Designing an antibody against a helix-turn-helix protein

How can an antibody cover a surface where greasy side chains lie right beside charged ones? Burying nonpolar groups is favorable, but a charge stripped of water needs a new polar partner. This problem is posed by a patch of helices and loops on the helix-turn-helix type 11 domain-containing protein of a Candidatus Aenigmatarchaeota archaeon.

Target: MVVFSLDKTIKVLIALARERLTKKQKLILRYLRDNHENITVTSLVPVLSEKLNCSESAVWNNLRSLRKASLVSYGCLDSKGIPAKLTDFGEIVSRELEVRV

Starting antibody Fv: VH: EVQLVESGGGLVQPGGSLRLSCAASGFTISNYYIHWVRQAPGKGLEWVGLIDPKDGETIYDPKFQDRATISADNSKNTAYLQMNSLRAEDTAVYYCARFALPHFDYWGQGTLVTVSS VL: DIQMTQSPSSLSASVGDRVTITCRASRDIGKSLNWYQQKPGKAPKVLIYYAGYRKEGVPSRFSGSGSGTDYTLTISSLQPEDFATYYCLQMYSDVNTFGQGTKVEIK

The predicted pose of the binder on its target:
Amino acid sequence: MVVFSLDKTIKVLIALARERLTKKQKLILRYLRDNHENITVTSLVPVLSEKLNCSESAVWNNLRSLRKASLVSYGCLDSKGIPAKLTDFGEIVSRELEVRV
Amino acid sequence: EVQLVESGGGLVQPGGSLRLSCAASGFTISNYYIHWVRQAPGKGLEWVGLIDPKDGETIYDPKFQDRATISADNSKNTAYLQMNSLRAEDTAVYYCARFALPHFDYWGQGTLVTVSS
Amino acid sequence: DIQMTQSPSSLSASVGDRVTITCRASRDIGKSLNWYQQKPGKAPKVLIYYAGYRKEGVPSRFSGSGSGTDYTLTISSLQPEDFATYYCLQMYSDVNTFGQGTKVEIK
């Protein structure tokens, strides 16, 4: 039987995030943590491209990885202007990564 | 877009059984834990158990373990709660809820089960 | 199993009052505690998760704190829409446990 504990699960996932997330992904999480605007992903990508000094394609790839990891959410092809933001789990991860410094 | 709808409640005699359904739409249930929570009229929330629909593993509060069975049919995107040997104290609204780390982010509207002779 | 002792079981308060609700776990639950609000005839909704994180869209007058065995939910200035029943939930163990609930009524 799988033993579920929210505390143990979150601690393990934070440790994995610290090891596995790229620098750009961590910076995107920090940006979203600090900027709680109602912004669409299509408006956000150019902003991040400039702030991270990378292509918009690189921003999209990092956002897709963060979405797959359930750390960010945003609207897709058939979704109307759903804001790009941290998930509730993403809020915990973004803040706990900072604290461990 | 995410929705959970419970059904199958109603009037049941003591000693009877019931099977409640939790139909999910807007998401694939095999990607989430599904929990069952109940609430007797005028009383507090009581956790019944959960299922991981991906592999069918379940956990129950010990007080229900010998008379409750939680199951899922992934092809119907639906979870189920079967309760046997019903008593008057099983009268409650039964909710299903989706667990998306770190909390229950969506709940159904509940279905009322009344156990009365 | 982990018992959750929630207090008070009910309280009467006026609009603008500061309200504090507590939950005590029978053992250390490592911040694996959520707070839910429920209004009559409705399903519960999450206010606070992982002891102190406020769900997006929840007013800033709601705050949570605590660690170990002792947790609090605070409403800094009670509003008319806050009259409801509040529940804590521990998710530290694989068998989850709600507190008994706290009914907040208008004075």

Binder residues carry H: for the heavy chain or L: for the light chain, each numbered sequentially, and target residues have no prefix. Each variant is built from and compared with the reference, the best design so far. The structures and binding effects may look plausible, but all are predictions, not measurements.

What follows from S to T at position L:32 and M to Q at position L:91? In CDR-L1, L:S32 touches L6 and hydrogen-bonds to the D7 backbone. In CDR-L3, L:M91 lies against F4 and L6, sharing a backbone hydrogen bond with L6.

Prediction: The pair is tolerated, with no clear gain, and the reference stays. Threonine touches L6 and D7 without the hydrogen bond, while glutamine keeps its L6 contacts but loses F4. H:F99 and L:D94 also lose F4, which new contacts from CDR-H3 to L6 may offset.

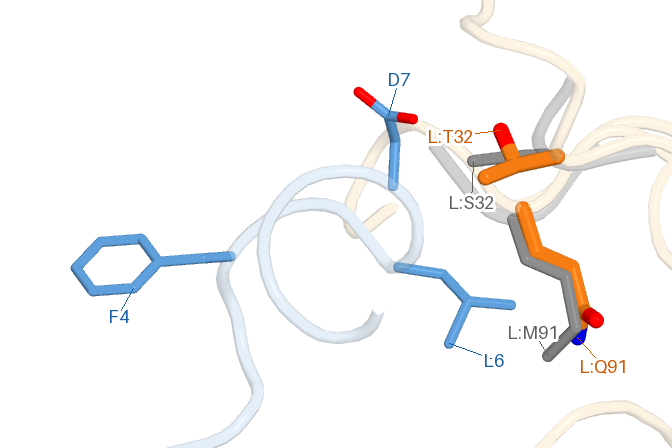
L:S32 to T and L:M91 to Q near F4, L6 and D7, with old side chains gray, new ones orange and target residues blue. In every panel, a dashed line is a polar contact in that particular model; some don't hold up in repeat predictions, and the text doesn't count them.

What about D to N at position H:52 and G to D at position L:52? These residues, in CDR-H2 and CDR-L2, have no steady contact with the target.

Prediction: This variant is advantageous and becomes the reference. Neither new residue engages the target, so the contacts do not explain the gain.

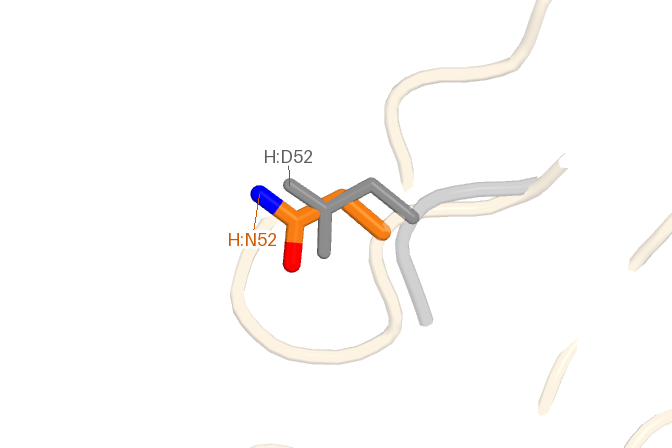
H:D52 to N, with no target residue near enough to draw.

How does the design respond to I to R at position H:59 and D to N at position L:94? In CDR-H2, H:I59 rests on V2. In CDR-L3, L:D94 touches V3 and shares a backbone hydrogen bond with F4.

Prediction: Together the substitutions are advantageous, and both are carried forward. Arginine lies against F4, while asparagine keeps V3 but gives up the backbone bond, and H:E57 leaves V2. Arginine's long chain and flat, charged tip may suit the aromatic ring, though neither substitution is tested alone.

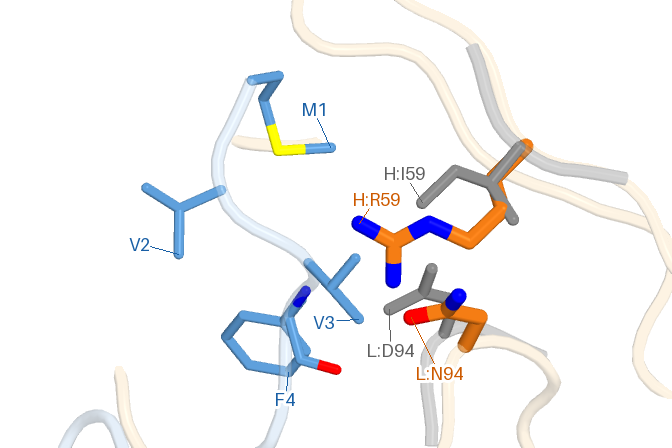
L:D94 to N and H:I59 to R beside M1, V2, V3 and F4.

What if CDR-H3 takes L to M at position H:101 and H to P at position H:103? H:L101 sits against I10 and F89, and H:H103 touches and hydrogen-bonds to D88.

Prediction: The effect is severely damaging. The binder shifts, and methionine reaches L6, T9 and I92 as well as I10 and F89. Proline meets L6 instead of D88, and H:P102 loses L6 and I92. Wider nonpolar contact probably cannot repay a reshaped loop and a lost bond to the acid.

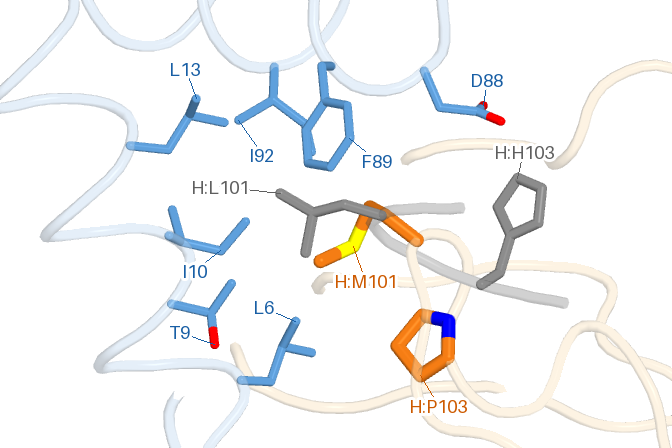
H:L101 to M and H:H103 to P among target residues including L6, I10, D88, F89 and I92.

What comes of Y to F at position H:33 and Y to N at position L:50? In this reference, H:Y33 of CDR-H1 makes no steady contact. L:Y50 of CDR-L2 lies across D7, I10 and I92 and hydrogen-bonds to D7.

Prediction: This pair is highly damaging, and the binder cannot be placed reliably. Asparagine is probably too short and polar to cover the two isoleucines as the ring does.

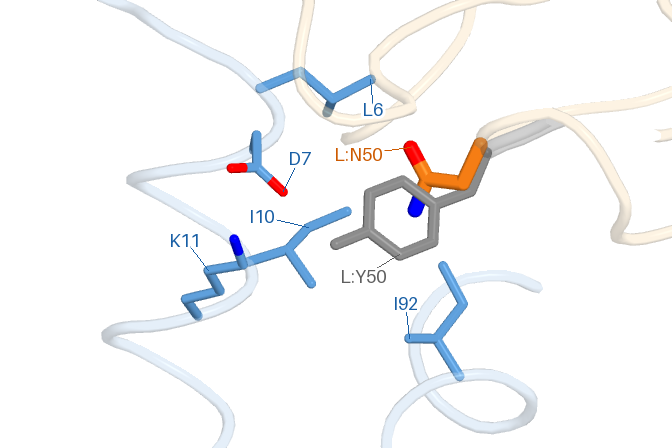
L:Y50 to N, laid onto the reference pose near D7, I10 and I92.

How do S to G at position L:32 and N to L at position L:94 fare? L:S32 contacts L6 and bonds to the D7 backbone, while L:N94 touches V3.

Prediction: They are damaging. Glycine only grazes D7, leucine only grazes F4, and H:R59 loses F4. A new bond from the L:K31 backbone to D7 apparently falls short of replacing these contacts.

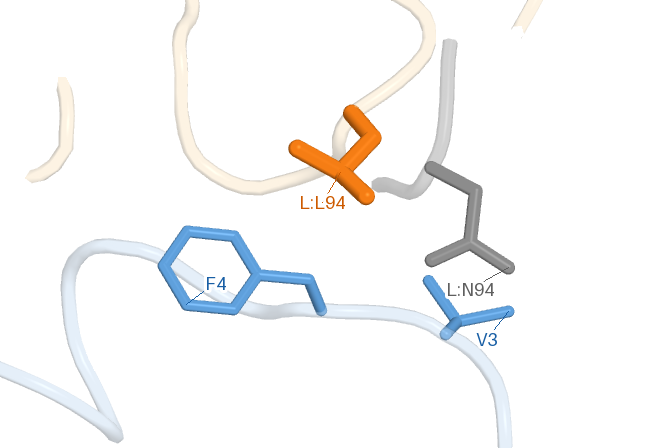
L:N94 to L beside V3 and F4.

What happens with R to F at position H:59 and E to Y at position L:56? H:R59 rests on F4, and L:E56 in CDR-L2 forms a salt bridge with K85.

Prediction: The change is tolerated but neutral, so the reference stands. Phenylalanine just brushes M1, and tyrosine just brushes K85 and D88. Both old contacts vanish at little apparent cost, suggesting that neither is essential.

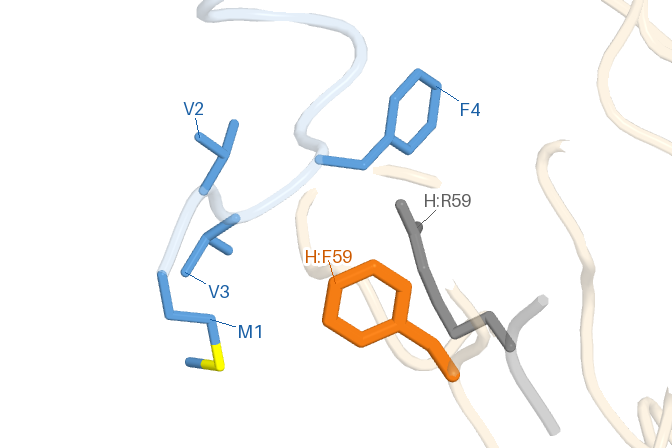
H:R59 to F near M1, V2, V3 and F4.

What is the effect of H to N at position H:103 and D to R at position L:52? H:H103 presses against and hydrogen-bonds to D88, whereas L:D52 has no steady partner.

Prediction: The variant is strongly damaging, despite a new salt bridge from arginine to E96. Asparagine still bonds to D88 but no longer fits closely against it. L:Y49 loses its bond to the D88 side chain, and H:R59 loses F4. The histidine ring may help organize the groups around D88.

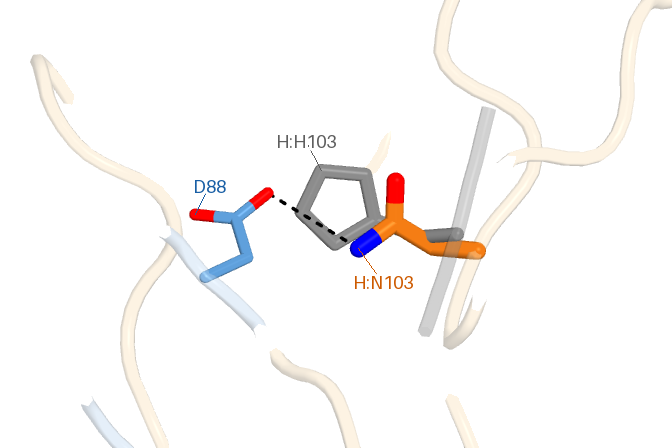
H:H103 to N beside D88.

What results from E to V at position H:57 and Y to R at position L:50? H:E57 in CDR-H2 now lacks a steady contact, while L:Y50 spans D7, I10 and I92.

Prediction: Severely damaging, this pair yields no trustworthy model of the complex. Arginine could in principle pair with D7, but it may be a poor cover for the isoleucines.

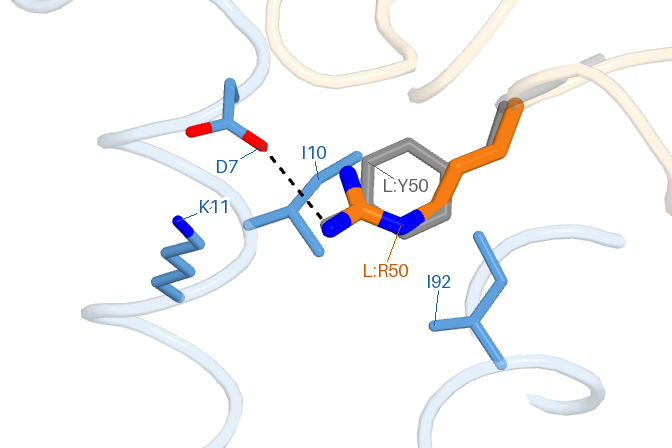
L:Y50 to R near D7, I10, K11 and I92.

What about S to F at position L:32 and Y to F at position L:92? L:S32 sits against L6 and bonds to the D7 backbone. In CDR-L3, L:Y92 bonds to S5 through its own backbone.

Prediction: The substitutions are highly damaging, leaving the binding orientation uncertain. Phenylalanine at L:92 could still offer the same backbone bond, so crowding at L:32 is a plausible cause, though not an isolated one.

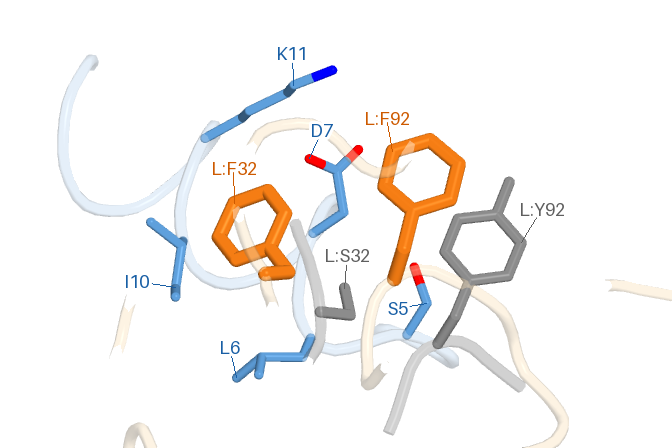
L:S32 to F and L:Y92 to F near S5, L6, D7, I10 and K11.

What follows from F to L at position H:104 and I to Y at position L:29? H:F104 in CDR-H3 has no steady target contact, and L:I29 in CDR-L1 only grazes D7.

Prediction: The pair is advantageous and passes into the reference. Leucine stays clear of the target, and tyrosine still only grazes D7. Elsewhere, H:F99 gains L6 and the L:K31 backbone bonds to D7, while H:R59 loses F4, H:P102 loses L6 and L:M91 loses its backbone bond to L6. The benefit may be indirect, arising from how the loops settle.

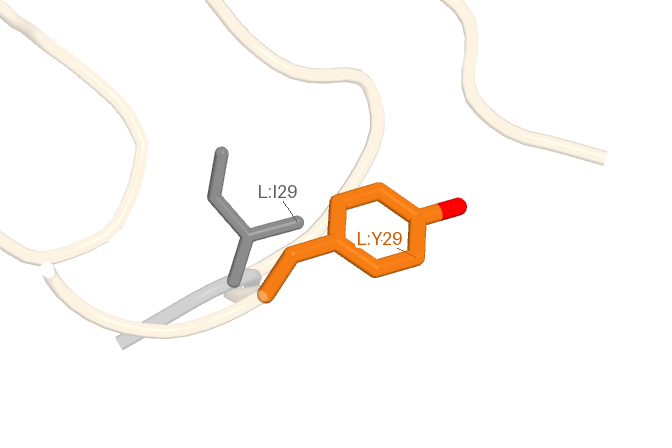
L:I29 to Y, with no target residue near enough to draw.

What if CDR-L2 takes Y to H at position L:50 and Y to E at position L:53? L:Y50 covers D7, I10 and I92. L:Y53 lies along E91, I92 and R95 and hydrogen-bonds to E96.

Prediction: The result is severely damaging, with no dependable bound structure. Both substitutions shrink the nonpolar surface available to I92, and glutamate may also be repelled by E91 and E96.

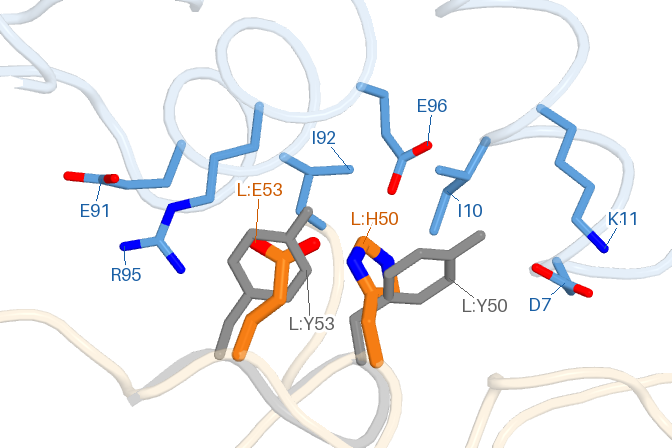
L:Y50 to H and L:Y53 to E, laid onto the reference pose near D7, I10, E91, I92, R95 and E96.

How do S to P at position L:32 and S to D at position L:93 fare? L:S32 touches L6 and bonds to the D7 backbone, while L:S93 in CDR-L3 skims V3 through L6.

Prediction: They are strongly damaging. Proline touches L6 and D7 without a hydrogen bond, and aspartate just brushes V3. The binder moves, breaking the bonds from L:K31 to D7 and from L:Y49 to the D88 backbone. Proline's rigid ring may disturb the fit beyond its own position.

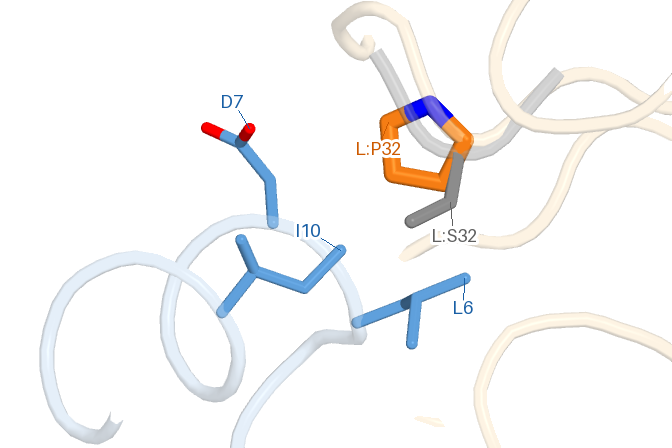
L:S32 to P beside L6, D7 and I10.

What comes of Y to H at position L:49 and Y to F at position L:50? The framework residue L:Y49 touches D88 and I92 and bonds to the D88 backbone. L:Y50 bonds to D7 and covers I10 and I92.

Prediction: Although both positions stay aromatic, the variant is highly damaging and has no reliable placement. Phenylalanine lacks the hydroxyl and histidine has a shorter reach, so lost hydrogen bonds are a likely cause.

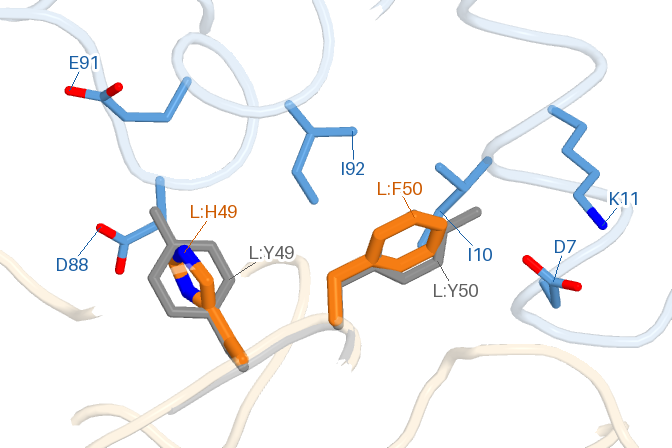
L:Y50 to F and L:Y49 to H, laid onto the reference pose near D7, I10, D88 and I92.

What happens with P to R at position H:102 and Y to F at position L:92? H:P102 in CDR-H3 nestles against D88 and I92, and L:Y92 now rests on S5.

Prediction: This is severely damaging, and no convincing complex emerges. Arginine may be too large for proline's place. However, both variants carrying L:F92 fare badly, so that substitution may share the blame.

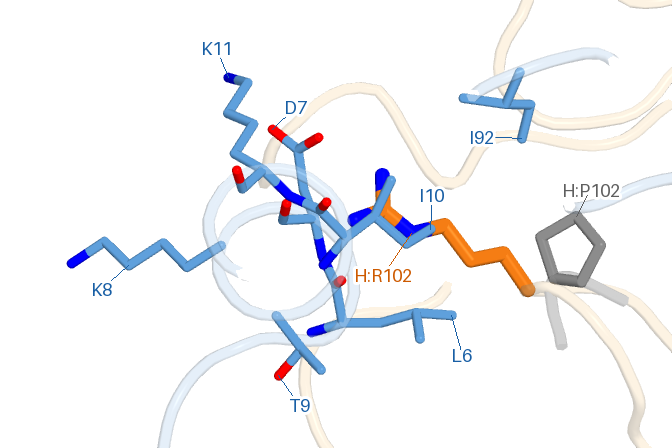
H:P102 to R, laid onto the reference pose near L6 through K11 and I92.

How does the design respond to Y to R at position L:50 and Y to E at position L:92? L:Y50 contacts D7, I10 and I92, and L:Y92 contacts S5.

Prediction: The combination is strongly damaging. Yet arginine forms a salt bridge with D7 and touches both isoleucines, glutamate bonds to S5 and the D7 backbone, and L:D52 pairs with R95. The bonds from L:K31 to D7 and from L:Y53 to E96 are lost. The contacts alone explain little, but removing water from the new charges may cost more than their bonds return.

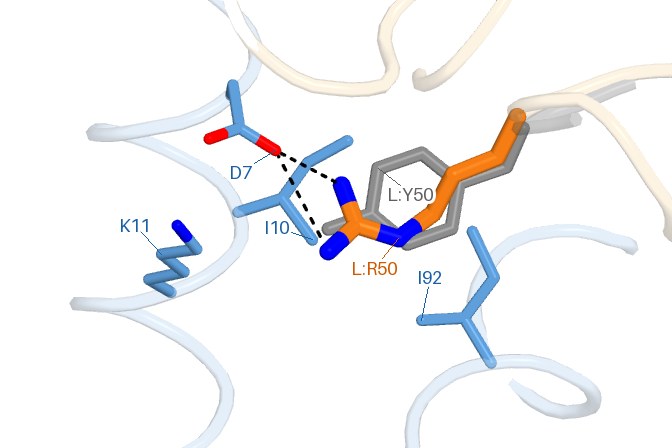
L:Y50 to R among D7, I10, K11 and I92.

What is the effect of K to N at position L:31 and Y to P at position L:50? In CDR-L1, L:K31 bonds to D7 through its backbone, while L:Y50 bonds to D7 and lies over I10 and I92.

Prediction: The pair is highly damaging, and the binder's position is unresolved. Proline offers neither an aromatic face nor a hydroxyl, and it may distort CDR-L2.

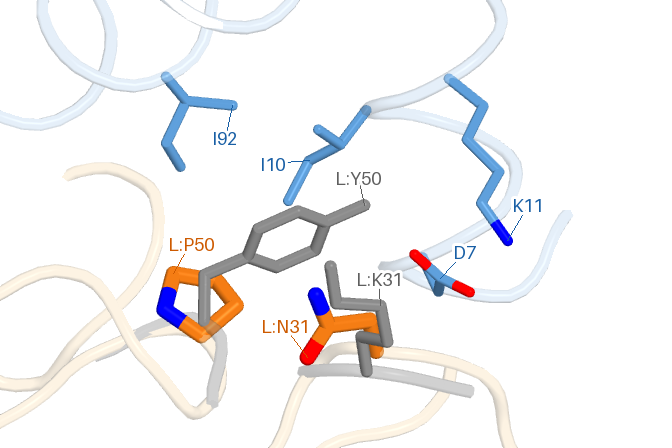
L:Y50 to P and L:K31 to N, laid onto the reference pose near D7, I10, K11 and I92.

The best design overall carries H:N52, H:R59, H:L104, L:Y29, L:D52 and L:N94. As a set, these substitutions are predicted to be strongly advantageous over the start, with moderate confidence in the modelled interface.

Final design: VH: EVQLVESGGGLVQPGGSLRLSCAASGFTISNYYIHWVRQAPGKGLEWVGLINPKDGETRYDPKFQDRATISADNSKNTAYLQMNSLRAEDTAVYYCARFALPHLDYWGQGTLVTVSS VL: DIQMTQSPSSLSASVGDRVTITCRASRDYGKSLNWYQQKPGKAPKVLIYYADYRKEGVPSRFSGSGSGTDYTLTISSLQPEDFATYYCLQMYSNVNTFGQGTKVEIK

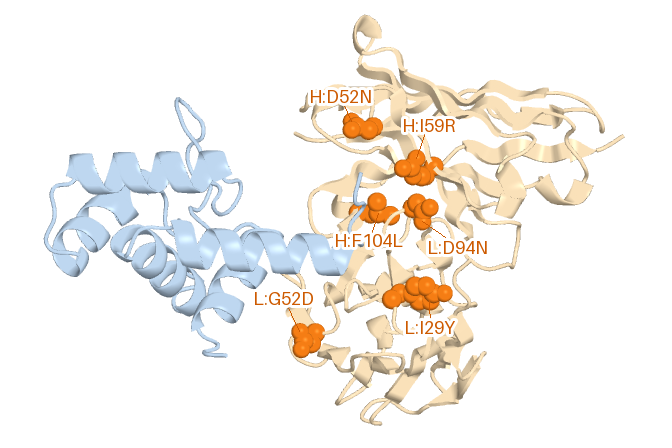
The whole final complex, with the target pale blue, the binder pale orange and side chains that differ from the start as orange spheres.

The predictions favor a binder that covers L6, I10, F89 and I92 while offering hydrogen bonds to D7 and D88. Tyrosines at L:49, L:50 and L:53 suit this mixed surface, each laying a ring against I92 and bonding to a nearby acidic residue. Every variant that replaces L:Y50 is predicted to be severely damaging, although each includes a second substitution. In CDR-H3, the favored set is leucine at H:101 against I10 and F89, compact proline at H:102, and histidine at H:103 against D88, which also pairs with L:K55. Around L6, the models favor nonpolar H:F99 and L:M91, with a small hydroxyl-bearing residue at L:32.

The predictions argue against trading the interface tyrosines for charged residues, or placing glycine, proline or a bulky ring at L:32. An added salt bridge is no assurance of progress. The predicted gains come from paired substitutions at the rim or away from the target, which leave the central side chains in place.